The target, 2-dehydro-3-deoxy-6-phosphogalactonate aldolase from Enterobacterales: MAKVVGSRGFVGAGTVLTEHQVYQVADAGGQLIISPNMEPSVIRASCELGLTSLPGIATPSEAFTALHAGASALKLFPAELITPAIVKAMRAVLPAEAVCLPVGGINPDAEQMRRYRQSGARGFGLGGGLYQPGISLTTLRERALAYNSAWHQADKK

The starting design, a 94-residue minibinder: GRRRRLTVTVTRGPDGRVTITVVVTDTDDDDTDTREYRITVERNATVTIDEVNDDVIIFTVTTPDRTRVYVVFIDNGVLLEPDGPFAFLPDRRR

The predicted pose of the binder on its target:
Amino acid sequence: MAKVVGSRGFVGAGTVLTEHQVYQVADAGGQLIISPNMEPSVIRASCELGLTSLPGIATPSEAFTALHAGASALKLFPAELITPAIVKAMRAVLPAEAVCLPVGGINPDAEQMRRYRQSGARGFGLGGGLYQPGISLTTLRERALAYNSAWHQADKK
Amino acid sequence: GRRRRLTVTVTRGPDGRVTITVVVTDTDDDDTDTREYRITVERNATVTIDEVNDDVIIFTVTTPDRTRVYVVFIDNGVLLEPDGPFAFLPDRRR
């Protein structure tokens, strides 16, 4: 057994739409509540249970409402619509501590990742470009390594 | 020069839940940095470690009703699967 030292990760659910689903995730031991939309009752329930909340937003009004409800970070969704220029504009008005994570259409592409990071993104959500049901472990490994390489290339700027 | 050691362990707690613990030790000359990531999954899970290297860990969690695959990027930010309940957020600065 390795010794326990330092920081931790989160496990949760990716499509939480209702308050009762938040309770279901918490009861199963989940720590992370991810939603495609911004529903304040879901965010508040997550916070009341001490869970990390990551609601989907696309506009400043949704972002401020989510933060006011207690969101831990903001899922910029879909990233195909939320371009780096839009991220930069949002970052200019959002509190400095707000964490923005583009999700949707993110490729293992260092230039794409660099543009988002330079605009203020703190990470990314990876979906179908990384994982699809039925994917082989060999293919998944290749994609994961490609994303990792692209991320490190983008981080060097 | 910089060296990295990875230790991955799978333990079952008293409540039957399974925890995957990843300890990363980076040594650069006299400097040593140790980080830990813990992922706790549901009861009755079987965990298979599919890949471990300096950049990525892949593991599969199988329960009677479903199978899920997790990808952990050792040095990076958020990984999310759409429609799937996995994400791993290394807390390197918080």

The site combined a helical face of the target, including Leu137, Leu140, Ala144 and Trp151, with the neighboring strand around Leu126 and the N-terminal segment. Binder Val56, Ile58, Val71 and Phe73 initially lay against the helix. Every structure, gain, loss and tie here was computed rather than measured. Each mutant was made by editing the running best binder.

The first mutant was Val69→Pro, at a strand position touching target Tyr131 and Leu140. Against the start, the predicted binding outcome was a gain, and the edit was kept. Proline retained both neighbors, while the binder shifted and its Thr34 formed backbone hydrogen bonds with target Lys3 and Val5. The benefit may have come from that repositioning.

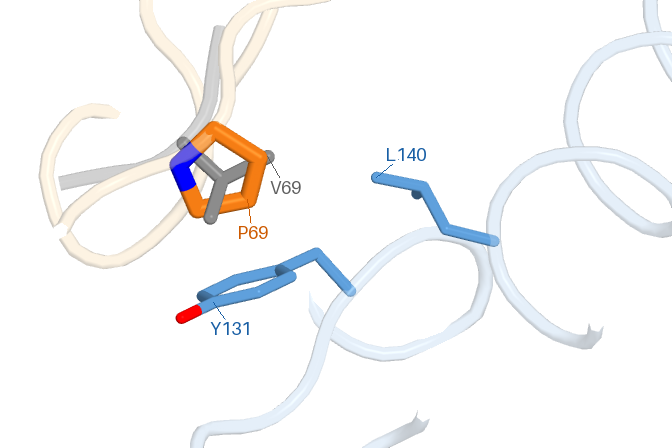
Val69→Pro, with the old side chain in gray, the new one in orange, and target Tyr131 and Leu140 in blue. Only one of the repeated predictions is pictured each time, with dashes for its possible hydrogen bonds; the description keeps to bonds found in a majority of the models.

Val71→Trp and Pro82→Met changed a strand valine resting on target Leu140 and a loop proline without a steady partner. The pair was predicted to be strongly unfavorable for binding. No reliable complex emerged. Tryptophan may have crowded the helix, but either edit could have been responsible.

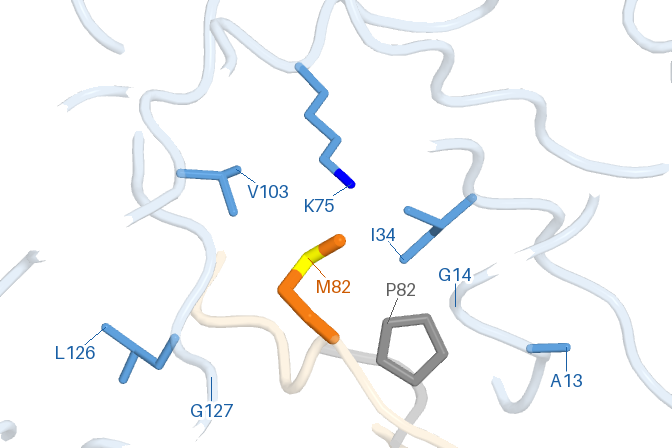
Pro82→Met near target Ala13, Ile34, Lys75 and Leu126.

Thr60→Gly removed a strand side chain that grazed target Leu137. The modelled grip loosened. Glycine made no steady contact, the binder moved, and its Thr34 lost the backbone bonds to the target. A more flexible strand is a plausible cause.

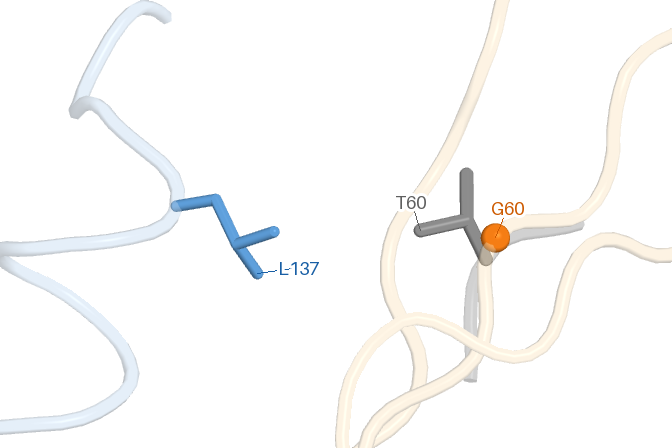
Thr60→Gly beside target Leu137.

Glu81→Ile and Pro85→Ala replaced a strand residue brushing target Leu126 and a loop residue lying on target Tyr131. The computed outcome was a wash, so neither was kept. Isoleucine reached target Gly12, Ala13, Leu32 and Ile34, and alanine skimmed that same Ile34. The new packing may simply have offset the old.

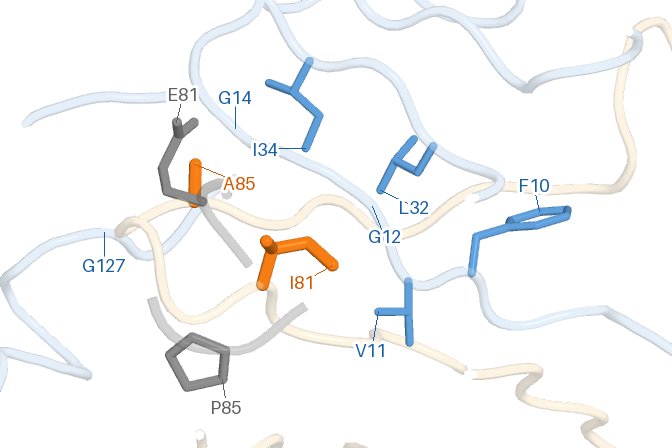
Glu81→Ile and Pro85→Ala near target Gly12, Leu32 and Ile34, with the old binder overlaid on the new pose.

Leu80→Tyr came with Pro85→Phe, where the strand leucine had touched target Leu126 and the proline target Tyr131. The combination was neutral for predicted binding and was set aside. Tyrosine met target Leu130 and Tyr131, and phenylalanine met target Ile34, Leu54, Val103 and Gly125. Contacts with the target's N-terminus disappeared, perhaps cancelling the benefit.

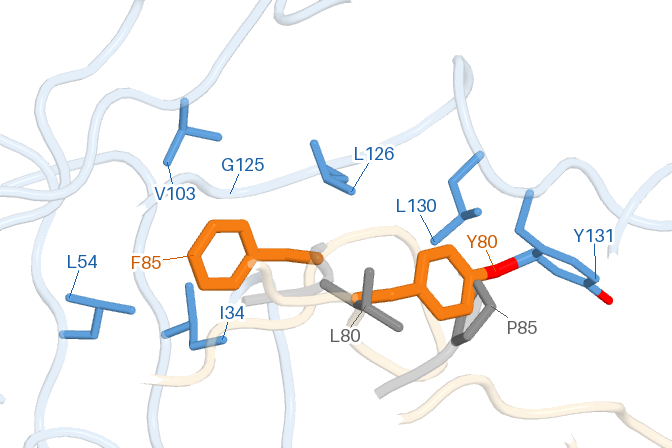
Leu80→Tyr and Pro85→Phe among target Ile34, Leu54, Leu130 and Tyr131.

Arg38→Glu and Asn76→Leu altered a strand residue backbone-bonded to target Gly9 and a loop residue that touched and hydrogen-bonded to target Trp151. The predicted grip tightened, and both edits were carried forward. In a shifted pose, Glu38 kept the backbone bond, while Leu76 nestled against target Gly123, Phe124 and Trp151. Leucine plausibly suited that aromatic patch better than an amide, although neither edit was tested alone.

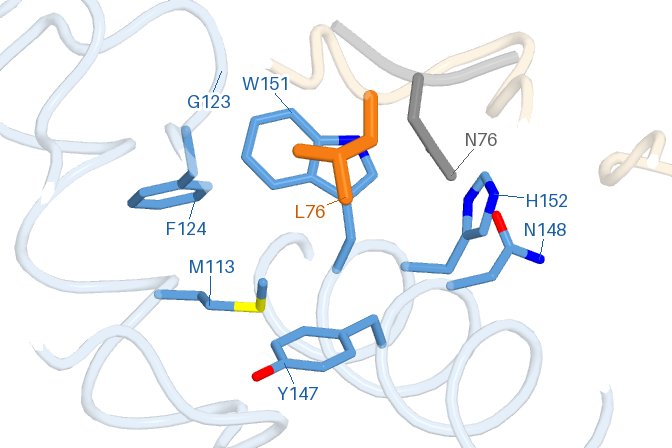
Asn76→Leu near target Gly123, Phe124 and Trp151.

Val71→Ala and Asp75→Thr changed the valine on target Leu140 and a loop aspartate that touched target His152 and made a backbone hydrogen bond to target Trp151. Relative to the running best, the computed result was a large loss. Both replacements made only glancing contacts, and binder Ile58 left target Leu140 as the pose moved. Thinner packing along the helix probably contributed.

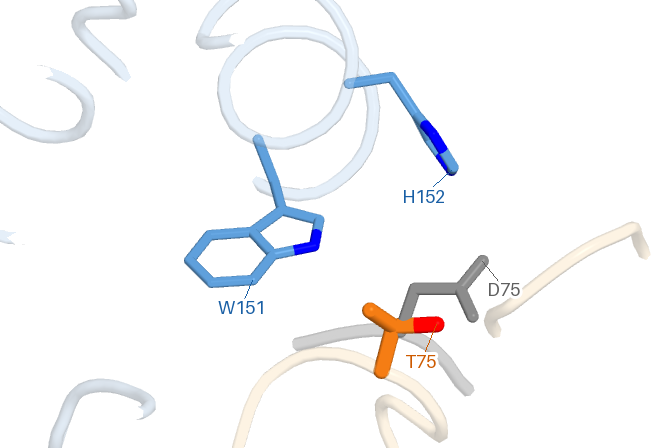
Asp75→Thr beside target Trp151 and His152.

Glu38→Phe was paired with Glu81→Asn. Binder Glu38 had its backbone bond to target Gly9, while Glu81 by now formed a salt bridge with target Lys75, touched Val103 and paired with the Leu126 backbone. These edits were highly unfavorable for modelled binding. The binder could not be placed with confidence, so loss of the charge pair is only one possible explanation.

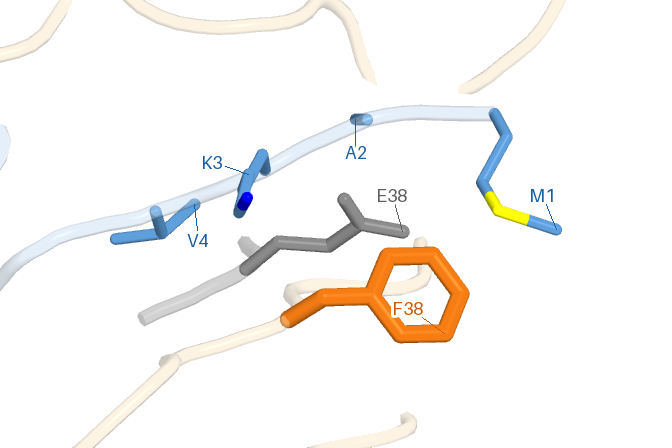
Glu38→Phe near target Met1, Ala2, Lys3 and Val4.

Glu36→Met replaced a strand residue in faint contact with target Ser7. The computed grip loosened sharply. Methionine only brushed target Gly6 and Ser7, while the binder shifted and lost packing against target Leu140, Arg141 and Leu145. The local contacts did not explain so large an effect.

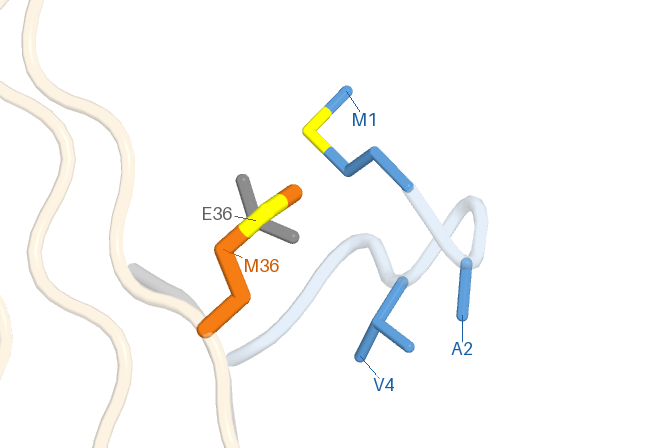
Glu36→Met near target Met1, Ala2 and Val4, with the old binder overlaid on the new pose.

Arg68→Tyr and Phe73→Gln shared a strand, where arginine had grazed target Tyr131 and phenylalanine had sat among target Leu130, Ala144, Tyr147 and Asn148. The predicted outcome was a heavy loss. Tyrosine found no lasting partner, and glutamine hydrogen-bonded to target Asn148 and the Ala144 backbone. Those bonds were probably poor compensation for aromatic packing, though the two edits were not separated.

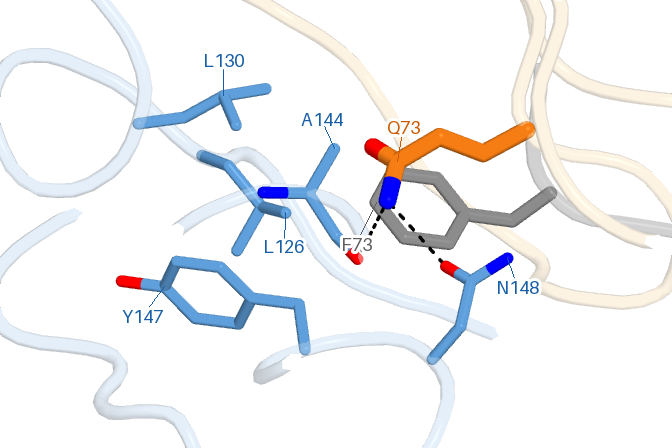
Phe73→Gln among target Leu130, Ala144, Tyr147 and Asn148.

Val71→Ile and Gly77→Arg enlarged the valine on target Leu140 and a strand glycine paired with the backbone of target Phe124. Together they were computed to be very unfavorable for binding. No trustworthy pose remained. Arginine may not have fitted where the strands met, but extra bulk at position 71 could also have mattered.

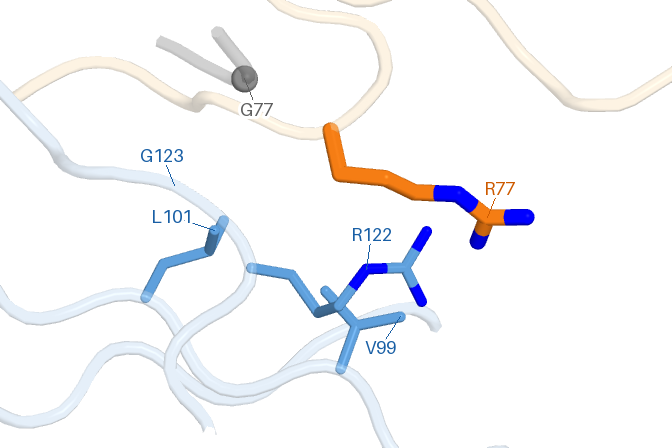
Gly77→Arg near target Val99, Leu101, Arg122 and Gly123.

Ile39→Thr changed a strand residue lying against target Gly9. The grip was predicted to loosen. Threonine just reached target Phe10, and binder Arg17 lost hold of target Gly29. The smaller, more polar side chain may have supported this edge less well.

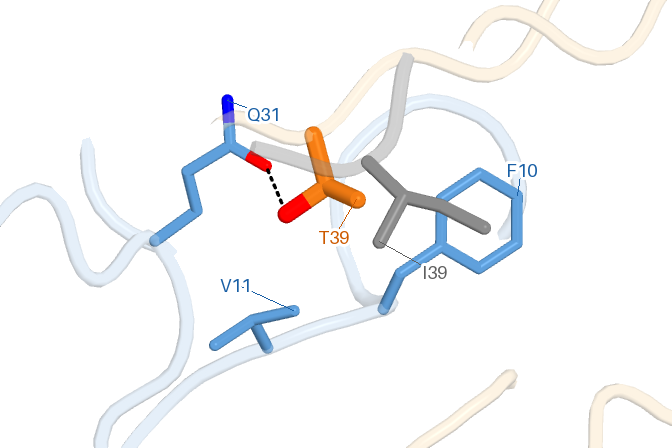
Ile39→Thr near target Phe10, Val11 and Gln31, with the old binder overlaid on the new pose.

Arg93→His altered a tail residue with no regular target contact. The modelled binding outcome was a large loss. Histidine found no partner either, but the pose moved and contacts with target Gly29 and Leu137 were lost. Nothing local accounted for this.

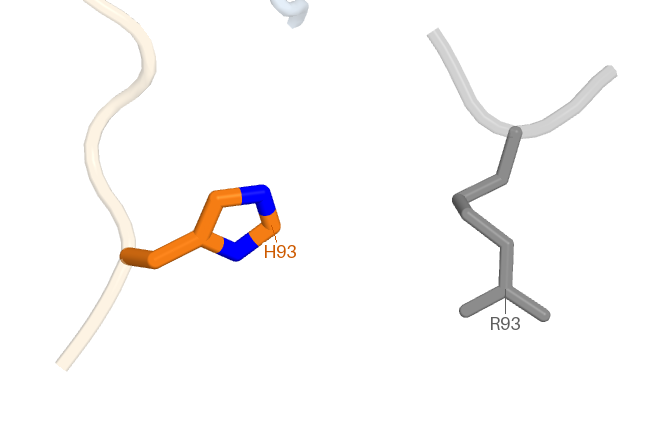
Arg93→His, with the old binder overlaid on the new pose and no target residue close enough to draw.

Leu79→Phe enlarged a strand residue that touched target Ile34 and Leu54 and was backbone-bonded to target Phe124 and Leu126. The edit was favorable for predicted binding and joined the running best. Phenylalanine preserved those interactions and added packing against target Lys75, Leu101, Val103, Phe124 and Gly125. The ring apparently filled a mostly nonpolar pocket that leucine had only partly occupied.

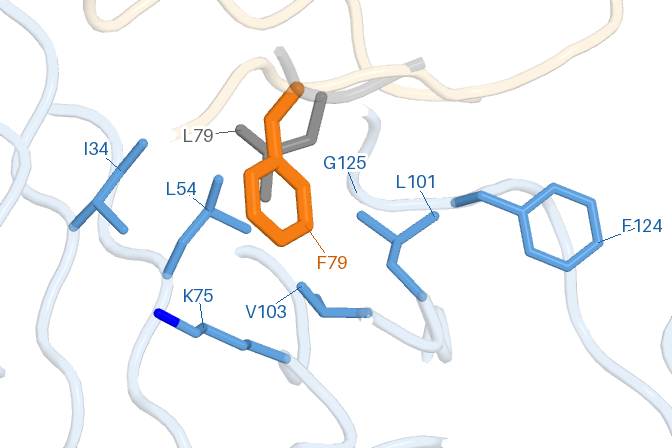
Leu79→Phe among target Ile34, Leu54, Leu101, Val103 and Phe124.

Val78→Pro and Pro90→Ile replaced a strand valine on target Leu126 and a loop proline on target Val99 and Arg122. The modelled grip slackened. Both new residues made only light contact, and binder Gly77 lost its backbone bond to target Phe124. Proline, which lacks an amide hydrogen, may have disturbed the strand, though it was not tested alone.

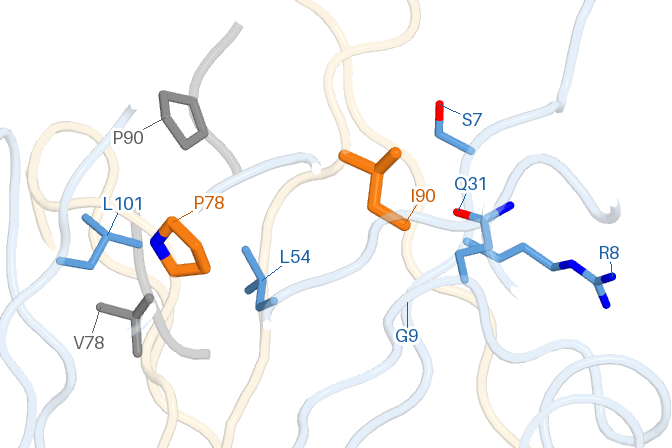
Val78→Pro and Pro90→Ile near target Ser7, Arg8 and Leu101, with the old binder overlaid on the new pose.

Pro90→Ile was then made alone, again replacing the contact with target Val99 and Arg122. The computed outcome was a loss. Isoleucine had no stable partner, and binder Phe79 lost its packing against target Phe124 in the shifted pose. This edit was therefore enough to do harm, perhaps because proline had held the loop in shape.

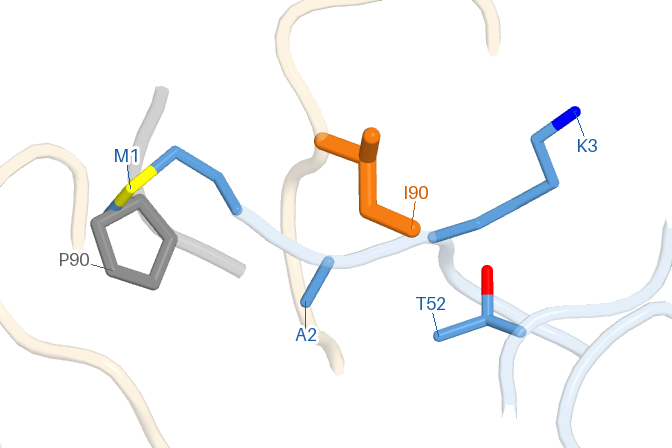
Pro90→Ile near target Met1, Lys3 and Thr52, with the old binder overlaid on the new pose.

Pro85→Thr changed a loop residue that now rested on target Gly12 and Ala13. It was predicted to be neutral for binding and was not kept. Threonine traded that packing for a backbone hydrogen bond with target Gly12, apparently an even exchange.

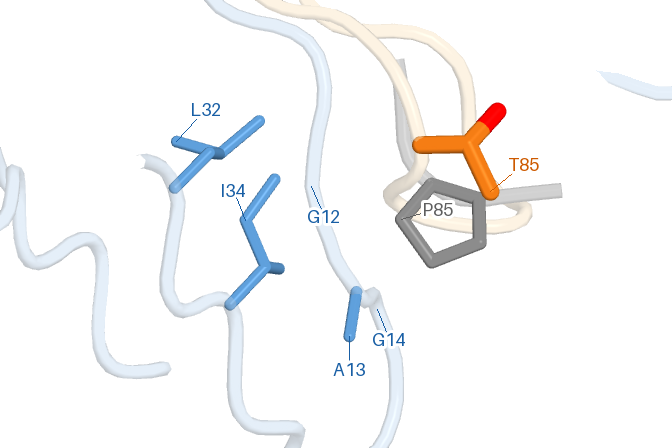
Pro85→Thr beside target Gly12, Ala13 and Gly14.

Phe86→Glu and Ala87→Tyr changed strand neighbors, the first touching target Gly9 and Phe10 and the second target Leu32. The expected grip weakened. Glutamate lay against target Val11, while tyrosine scarcely reached target Leu32. Added charge and bulk may both have suited this nonpolar surface poorly.

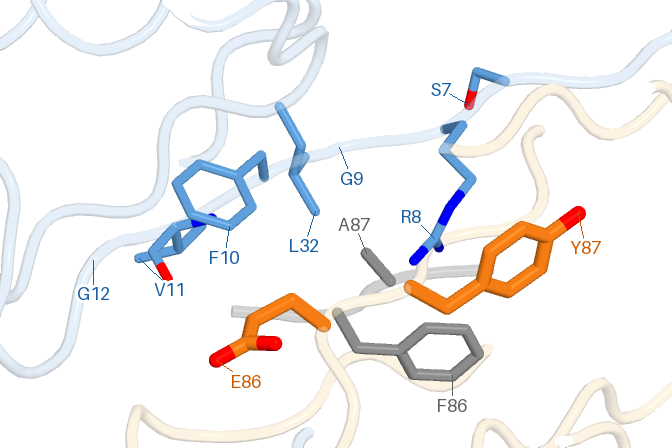
Phe86→Glu and Ala87→Tyr near target Gly9, Phe10, Val11 and Leu32.

The best design overall carried Arg38→Glu, Val69→Pro, Asn76→Leu and Leu79→Phe. It was predicted to bind far better than the start, with a confidently modelled interface.

Its sequence: GRRRRLTVTVTRGPDGRVTITVVVTDTDDDDTDTREYEITVERNATVTIDEVNDDVIIFTVTTPDRTRPYVVFIDLGVFLEPDGPFAFLPDRRR

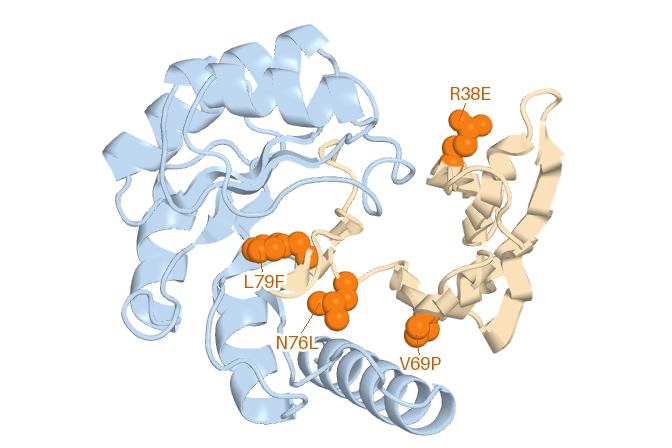
The final complex, with the target in pale blue, the binder in pale orange and the side chains changed from the start as orange spheres.

For this target, the predictions favored a binder strand, residues 77 to 81, paired with the target backbone from Arg122 to Leu126. Along it they favored an aromatic ring at 79, filling the pocket by target Ile34, Leu54 and Val103. With support only from paired edits, they also favored a hydrophobic residue at 76 beside target Trp151, glycine at 77 and, in the later pose, glutamate at 81 facing target Lys75. Against the helix, the preferred binder had proline at 69, valine at 71, phenylalanine at 73 and aspartate at 75, though only the first was tested alone.

The predictions argued against making nonpolar contacts polar, as at binder positions 39, 73 and 86, and against replacing binder Pro90 with isoleucine. Position 85 tolerated several side chains, but sparse contact did not make a residue safe to change, as binder Glu36, Thr60 and Arg93 showed.